# Fitting a nanobody to a Flavobacterium restriction endonuclease

This site on a restriction endonuclease from Flavobacterium mixes hydrophobic side chains with acidic and basic ones across loops and helical surface. A binder has to shield the oily parts from water while leaving nearby charges either solvated or paired with a suitable partner.

Target sequence: MKSNIQAHLPKQIIVETSSENLYIVDYKKINGGDVEVLEDEPDVNYVHLKNAEGVCVCFTGFKDNALEIEAGFYSQQCECVVFPESCIETDWVLFIECKYSKDLKTASDVKNGYPKKMIDQVVESVKYFRGREIIGSNKRVNGILAIPTLMEEFSAFMFSPDLFLEILLQHKVKIRATNSAIIKSEKRITI

Starting nanobody sequence: QVQLQESGGGLVQAGGSLRLSCAASGSTDPIFFSGWYRQAPGKQREFVAISFDKREFFAGSVKGRFTISRDNAKNTVYLQMNSLEPEDTAVYYCNVYVRGKKYWGQGTQVTVSA

Modelled complex:
Amino acid sequence: MKSNIQAHLPKQIIVETSSENLYIVDYKKINGGDVEVLEDEPDVNYVHLKNAEGVCVCFTGFKDNALEIEAGFYSQQCECVVFPESCIETDWVLFIECKYSKDLKTASDVKNGYPKKMIDQVVESVKYFRGREIIGSNKRVNGILAIPTLMEEFSAFMFSPDLFLEILLQHKVKIRATNSAIIKSEKRITI
Amino acid sequence: QVQLQESGGGLVQAGGSLRLSCAASGSTDPIFFSGWYRQAPGKQREFVAISFDKREFFAGSVKGRFTISRDNAKNTVYLQMNSLEPEDTAVYYCNVYVRGKKYWGQGTQVTVSA
Repeated sequence: MKSNIQAHLPKQIIVETSSENLYIVDYKKINGGDVEVLEDEPDVNYVHLKNAEGVCVCFTGFKDNALEIEAGFYSQQCECVVFPESCIETDWVLFIECKYSKDLKTASDVKNGYPKKMIDQVVESVKYFRGREIIGSNKRVNGILAIPTLMEEFSAFMFSPDLFLEILLQHKVKIRATNSAIIKSEKRITI
Repeated sequence: QVQLQESGGGLVQAGGSLRLSCAASGSTDPIFFSGWYRQAPGKQREFVAISFDKREFFAGSVKGRFTISRDNAKNTVYLQMNSLEPEDTAVYYCNVYVRGKKYWGQGTQVTVSA
């Protein structure tokens, strides 16, 4: 996986870490910066990856227009991808999309398109990675839809479990609406 | 071992229509990335249309006149060309990605007469 990212997406930077706590922040929405993985708790809202076992993982954050289809044309993209440094076919892969909405009512409004947009950004990123053979075409992967500025209850107001089951069956993406995940091993992640 | 075969080119009068086909053989893997490009004499190859999943992109000069489609059961990509103009005269090439590798067809000639 790491070598395939470097071959197909040579501008991507891959960060390796084994910290027991990983804090993912999309600074683009805060100060116009990058998507980053931090080892110390930041003063801003974050996605929390709990890594008590100290699994060595790779993180790569997407800048704007990272998933090029053709010169000047781009896939929709999530914010980052996380995967074990071992890069074994049976290892988990995690795609993360996040939005920094301050208001549940605004975030859940269908006219704003957040529920569909977040799902499309994850699913299209996965299809891009499969289509470029960065991951296997039949590999089941994990996706997080996060709104770190909201309490976990946002999942019940914005998304239905039936939709997540349909996405799992149709696209082999296990999606959850949450601001955290638990890394158990190279083989197991709880979302 | 993947091979692409374009067909459906030919001579047509301005305002006419053609449908190009690009059939992929030697693989059963799904096609998520496909494209059509063209090259007129003495010019560089240029982008015409691309498809990725549900997304479709067109060159400005063909937008609204051309459509792209895919039949995964036949591993075939189509370019429907309507309201053809003499400036559309070129050799048209298809490409696809299969298992992370890009494959090109041999090209099919399209000639649009005034």

All structures and binding changes here are computational predictions, not measurements. Residues are numbered sequentially along each chain, without an antibody numbering scheme. Every mutation is in the nanobody, and each candidate is built on and compared with the running best, initially the starting design.

## 1. P30N

Consider P30N. Relative to the running best, predicted affinity is greatly raised. In the binder's first variable loop, CDR1, P30 has no steady target contact, whereas N30 brushes target R130, G131 and S137.

More changes nearby: binder F32 gains packing against target I69, Y128 and R132, a patch that binder F33 covers in the starting design. Proline restricts the backbone, so replacing it may let the loop seat F32 there. P30N is carried forward.

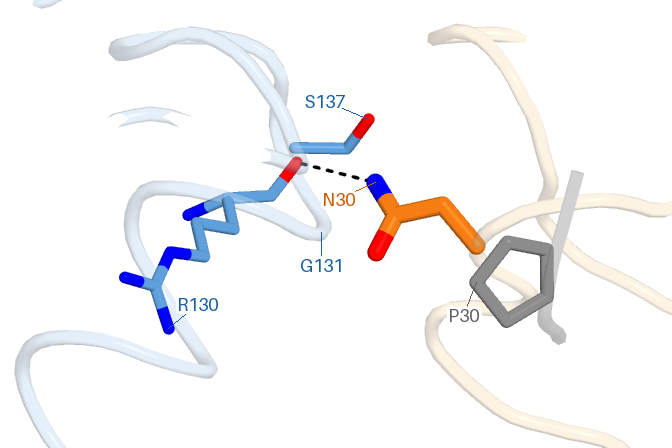
P30N beside target R130, G131 and S137, with the old side chain gray, the new one orange and target residues blue. Each close-up shows one of several predicted models, with close polar atoms joined by dashes; only those that persist from model to model count as bonds in the text.

## 2. F32I

F32I probably impairs binding, and the predicted loss is large. Binder F32 lies against target I69, Y128, G131 and R132, while I32 only grazes target K127 and G131. Binder F33 leaves target E70 for the vacated patch, and binder F47 loses target A71. A smaller, branched side chain apparently cannot replace the ring's broad face.

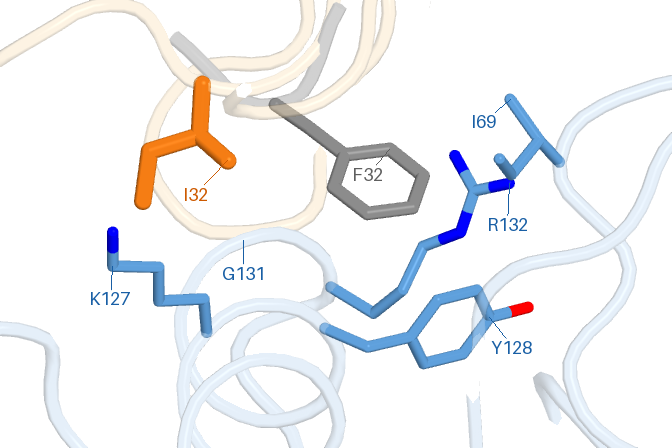
F32I with target I69, K127, Y128, G131 and R132.

## 3. R55Y

Predicted consequence of R55Y: greatly weakened binding. In CDR2, binder R55 forms a salt bridge with target E124 and a hydrogen bond to the backbone of target Y74. The tyrosine variant cannot be placed reliably on the target. A likely reason is that a neutral ring lacks the charge and flexible reach that let arginine serve both partners.

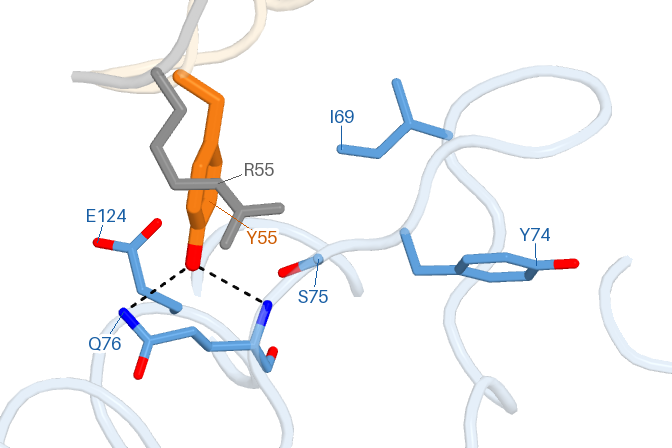
R55Y with target I69, Y74, S75, Q76 and E124.

## 4. G100N

I'd call G100N a heavy loser for predicted binding. Binder G100, in CDR3, only skims target E133, and the variant yields no trustworthy complex. So light a contact does not explain the loss. Asparagine may lack room, or the loop may need backbone angles that glycine adopts most easily.

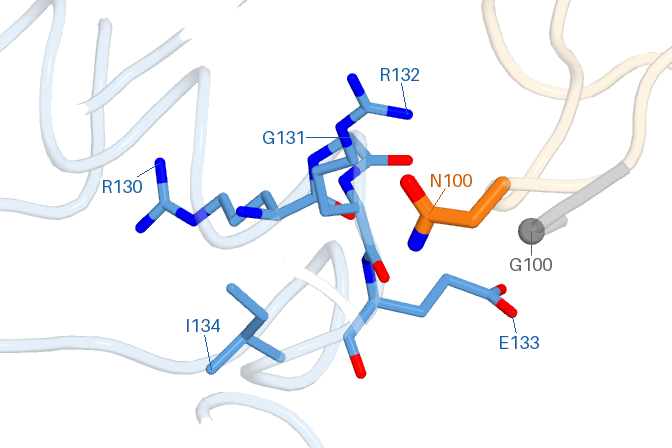
G100N laid onto the earlier design's pose, near target R130, G131, R132, E133 and I134.

## 5. G100A

Model output for G100A: severely impaired binding to the target. Adding just a methyl group to the binder beside target E133 again leaves the binding arrangement uncertain. Since alanine and asparagine both fare badly, the likely problem is having a side chain here at all, whether polar or not.

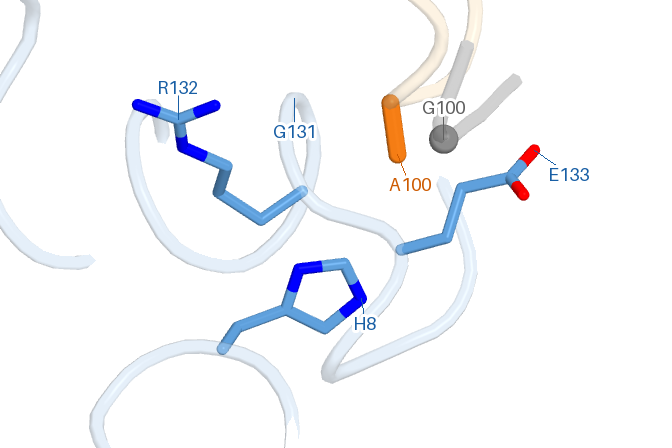
G100A with target H8, G131, R132 and E133.

## 6. I50V+F57Y

Consider I50V+F57Y, both in CDR2. Relative to the running best, modelled affinity is lowered. Binder I50 rests against target E70 and F73, but the shorter V50 makes only glancing contact with target I69 and E70. Binder Y57 keeps the phenylalanine's packing on target I69 and F73 and adds a hydrogen bond to the backbone of target Y74.

Binder F52 and R55 also gain contact with target K127 and Q76, respectively. Thinner packing at position 50 may outweigh these gains, but neither mutation is tested alone.

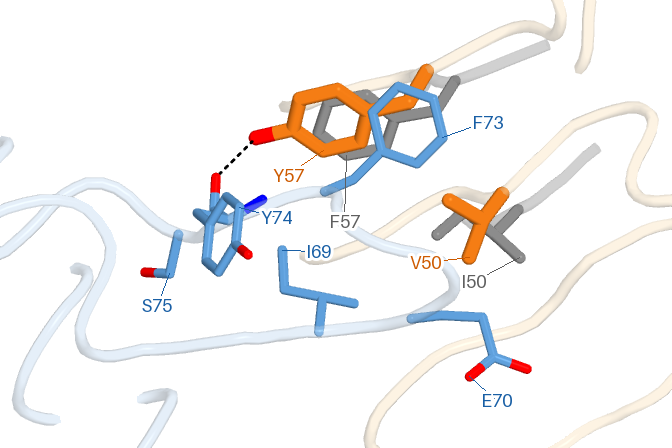
I50V+F57Y with target I69, E70, F73, Y74 and S75.

## 7. F33R

F33R probably impairs binding, by a wide computed margin. Binder F33 in CDR1 packs against target I69 and E70. R33 still touches that isoleucine, hydrogen-bonds to its backbone and forms a salt bridge with the glutamate, while binder F47 loses target A71. The new bonds look attractive, but they may not repay the cost of removing a ring and stripping water from a charge.

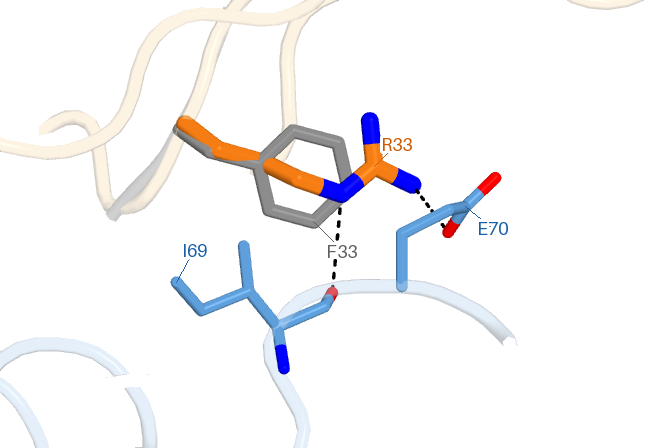
F33R with target I69 and E70.

## 8. D53E

Expected consequence of D53E: preserved binding. Binder D53 in CDR2 forms a salt bridge with target K127 but sits near the like charge of target E124. The longer E53 keeps the bridge and avoids that close approach, while binder F32 loses contact with target I69. These effects may cancel, and the running best keeps D53.

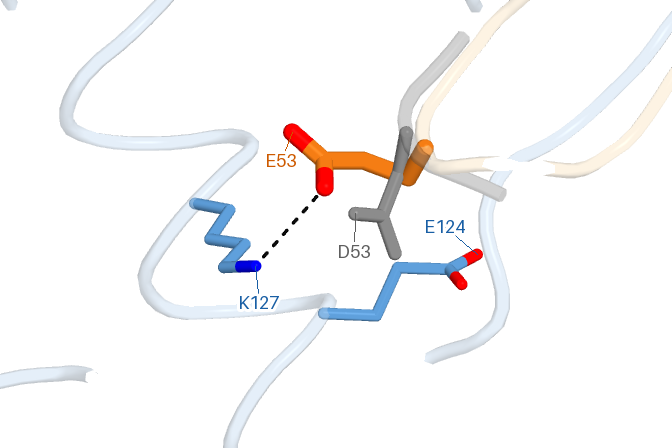
D53E with target E124 and K127.

## 9. N30G+F52I

On the prediction, I'd call N30G+F52I a big loser for binding the target. Binder N30 lightly touches target R130, G131 and S137, while F52 in CDR2 nestles among target I69, S75, E124 and Y128. The candidate has no dependable placement from which to read new contacts. Glycine could loosen CDR1 and isoleucine could underfill the ring's space, but their effects cannot be separated.

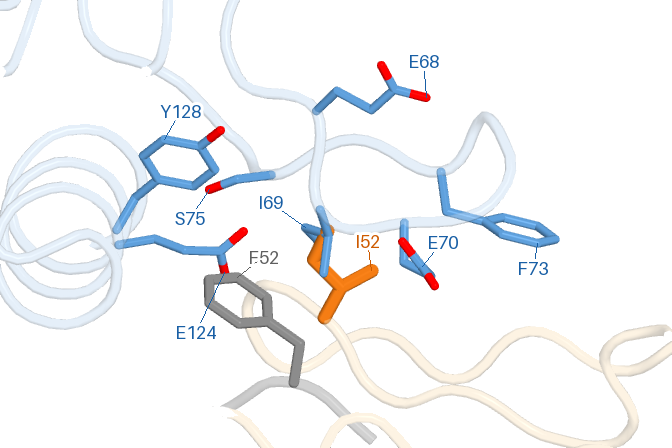
F52I laid onto the earlier design's pose, near target I69, S75, E124 and Y128.

## 10. F33Y+F52Y

Model output for F33Y+F52Y: essentially unaltered binding to the target. Binder Y33 retains packing on target I69 and E70 and adds a hydrogen bond to the latter. Binder Y52 keeps target I69, S75 and E124 and hydrogen-bonds to the serine, but loses target Y128. The hydroxyls may simply trade bonds to water for bonds to protein. Neither mutation is kept.

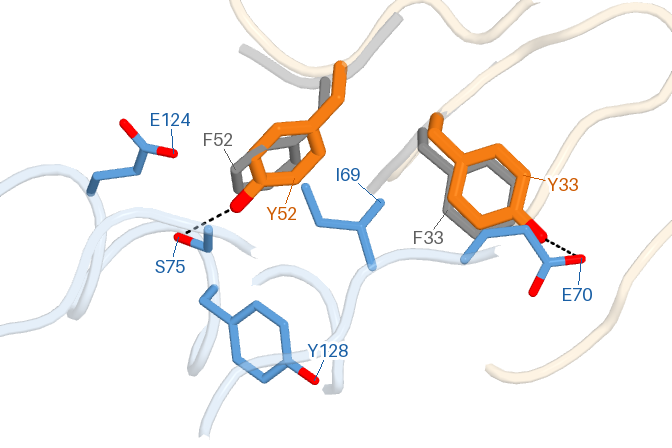
F33Y+F52Y with target I69, E70, S75, E124 and Y128.

## 11. I50F

Consider I50F. Relative to the running best, predicted affinity is raised. Binder F50 keeps the isoleucine's contacts with target E70 and F73 and also reaches target I69. The larger, flat side chain plausibly covers more of this loop's hydrophobic surface, which fits the loss seen with the valine-containing candidate. The running best now carries P30N+I50F.

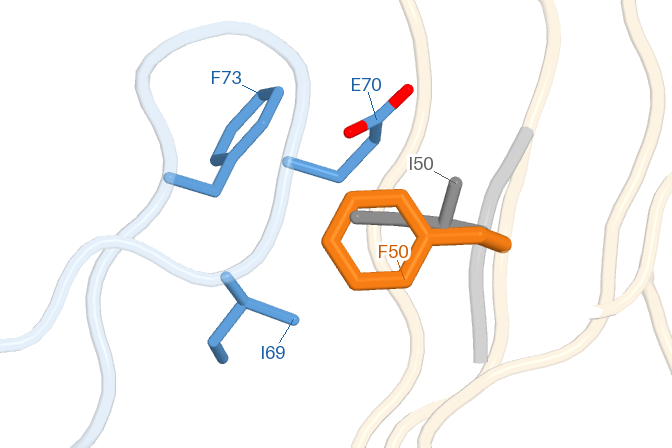
I50F with target I69, E70 and F73.

## 12. F58Y

F58Y probably makes no real difference to binding, according to the model. With either ring, this CDR2 position only brushes target F73. It appears to lie at the edge of the interface, where an extra hydroxyl can stay in water. The binder keeps F58.

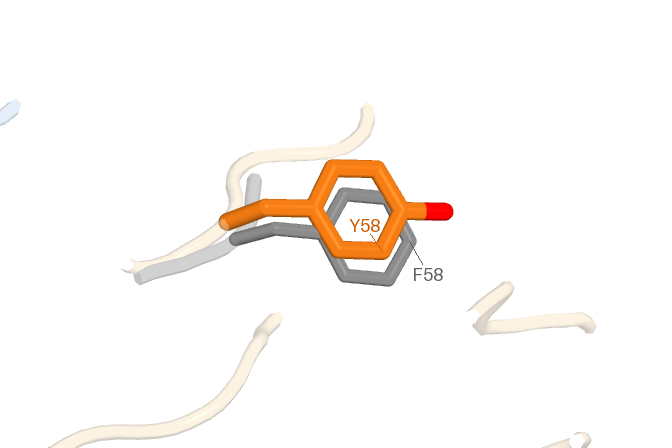
F58Y, with no target residue close enough to be drawn.

## 13. F32E+F57S

Computed consequence of F32E+F57S: sharply weakened binding. Binder F32 covers target I69, Y128, G131 and R132, and binder F57 covers target I69 and F73. With both rings replaced by polar side chains, no convincing complex emerges. Lost hydrophobic packing is the likely cause, though this pair cannot tell us each mutation's share.

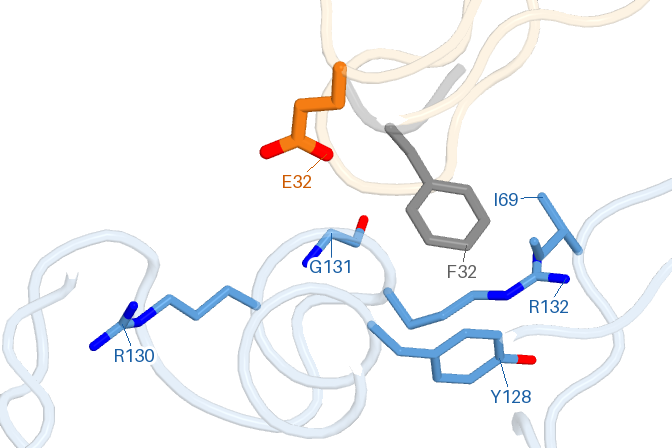
F32E laid onto the earlier design's pose, near target I69, Y128, R130, G131 and R132.

## 14. F32D

I'd call F32D a major loser for modelled binding. Here binder F32 alone is replaced, and that is enough to leave the complex unresolved. One might expect aspartate to pair with target R132, but the ring also covers target I69, Y128 and G131. A short, charged side chain seems a poor match for that surface, even with a positive neighbor.

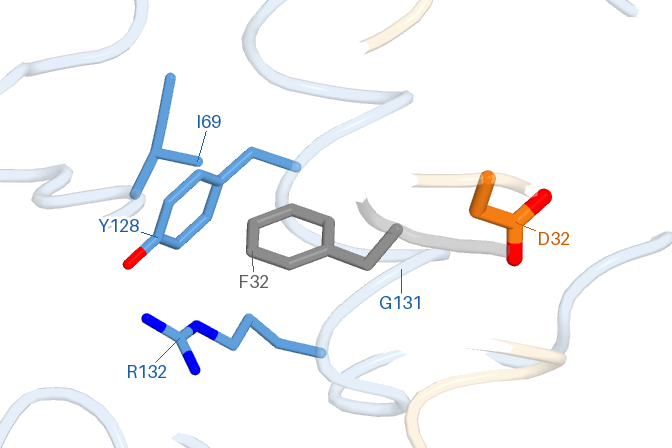
F32D laid onto the earlier design's pose, near target I69, Y128, G131 and R132.

## 15. F50W+D53E

Model output for F50W+D53E: strongly impaired binding to the target. In the running best, binder F50 fits against target I69, E70 and F73, and binder D53 pairs with target K127. The candidate's own contacts cannot be assigned reliably. D53E alone is neutral in an earlier background, so suspicion falls on tryptophan being too bulky, although a joint effect remains possible.

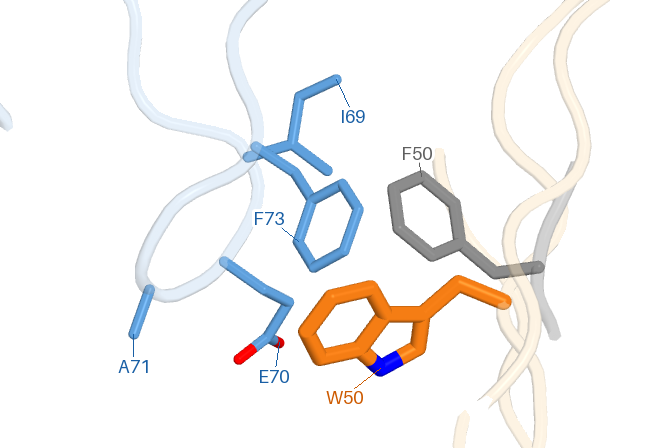
F50W with target I69, E70, A71 and F73.

## 16. F32I

F32I, now made with binder F50 in place, probably impairs binding, again with a large predicted loss. I32 gives up the ring's packing for faint contact with target K127 and G131, and binder F33 shifts from target E70 to Y128, G131 and R132.

Binder F50 also loses target F73. Binder D53 no longer sits close to target E124, but any relief seems small beside the disturbed packing.

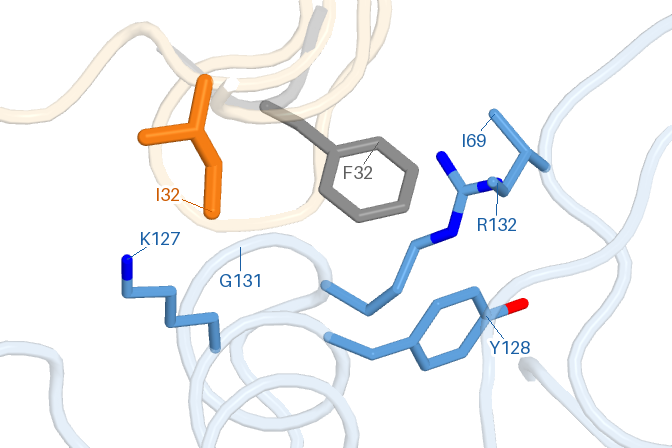
F32I with target I69, K127, Y128, G131 and R132.

## 17. S34M+D53S

Predicted consequence of S34M+D53S: strengthened binding. Binder position 34, in CDR1, has no steady target contact before or after. Binder S53 replaces the salt bridge to target K127 with a hydrogen bond and rests against target E124 without a like charge. The backbone of binder G100 also gains a hydrogen bond to target E133.

A neutral side chain may suit a spot between opposite charges, or methionine may help indirectly by shaping the binder. Neither mutation is isolated, and both are carried forward.

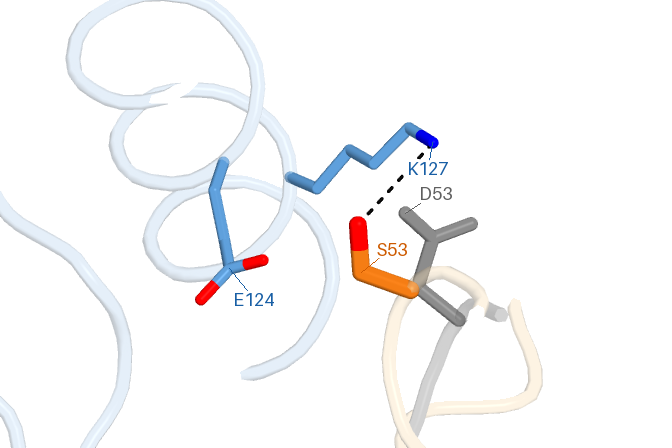
D53S with target E124 and K127.

## 18. S53N

I'd call S53N neutral for predicted binding. Binder S53 touches target E124 and hydrogen-bonds to target K127, whereas N53 packs against and hydrogen-bonds to both. The extra interactions may only cover the cost of dehydrating and immobilizing a larger side chain. The running best keeps S53.

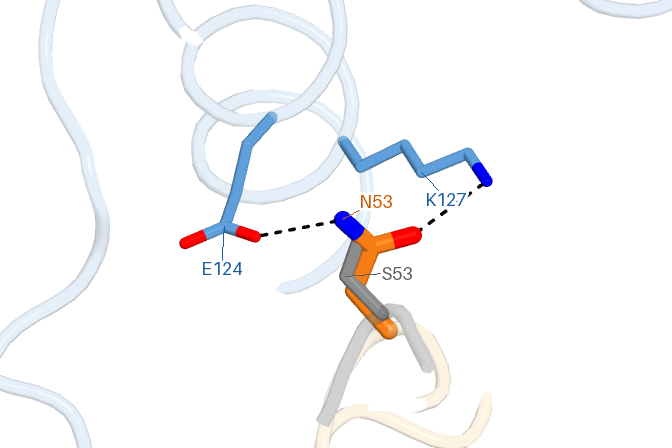
S53N with target E124 and K127.

## The overall best design

The best design is candidate 17, which carries P30N+S34M+I50F+D53S and is predicted to bind far better than the start.

Final sequence: QVQLQESGGGLVQAGGSLRLSCAASGSTDNIFFMGWYRQAPGKQREFVAFSFSKREFFAGSVKGRFTISRDNAKNTVYLQMNSLEPEDTAVYYCNVYVRGKKYWGQGTQVTVSA

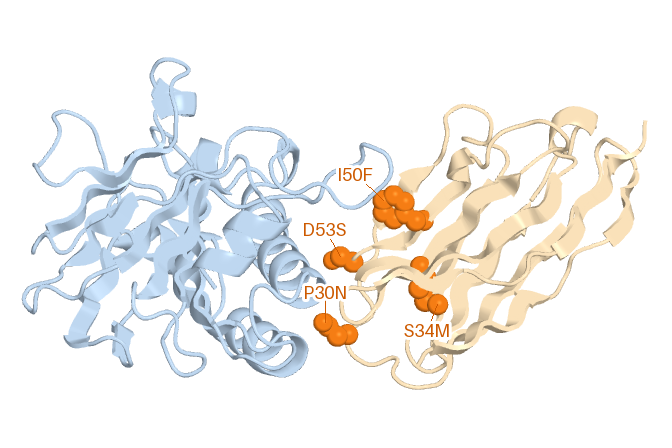
The whole final complex, with the target pale blue, the binder pale orange and side chains that differ from the start as orange spheres.

## What this target wants from a binder

The predictions favor a cluster of aromatic rings around target I69. Binder F32 and F52 connect it to the helical surface at target Y128, while binder F33, F50 and F57, helped by framework F47, cover the target loop bearing I69, E70 and F73. Phenylalanine is the best residue tried at binder positions 32 and 50, and tyrosines are tolerated together at 33 and 52.

Around the rings, the predictions favor well-placed polar groups. Binder R55 links target E124 and the Y74 backbone, and in the final complex binder N30 hydrogen-bonds to the backbone of target R130. Serine or asparagine serves at binder position 53 alongside M34, and position 100 does best as glycine. Binder Y37 and K102 engage target E70, and binder Y97 engages target R132, though no candidate tests their importance.

In the binder, the predictions argue against proline at 30, isoleucine or an acid at 32, arginine at 33, tyrosine at 55 and even a small side chain at 100. Valine or tryptophan at 50, isoleucine at 52 and serine at 57 are also suspect, but only from paired mutations. Keeping the rings seated appears to matter more here than adding hydrogen bonds or salt bridges.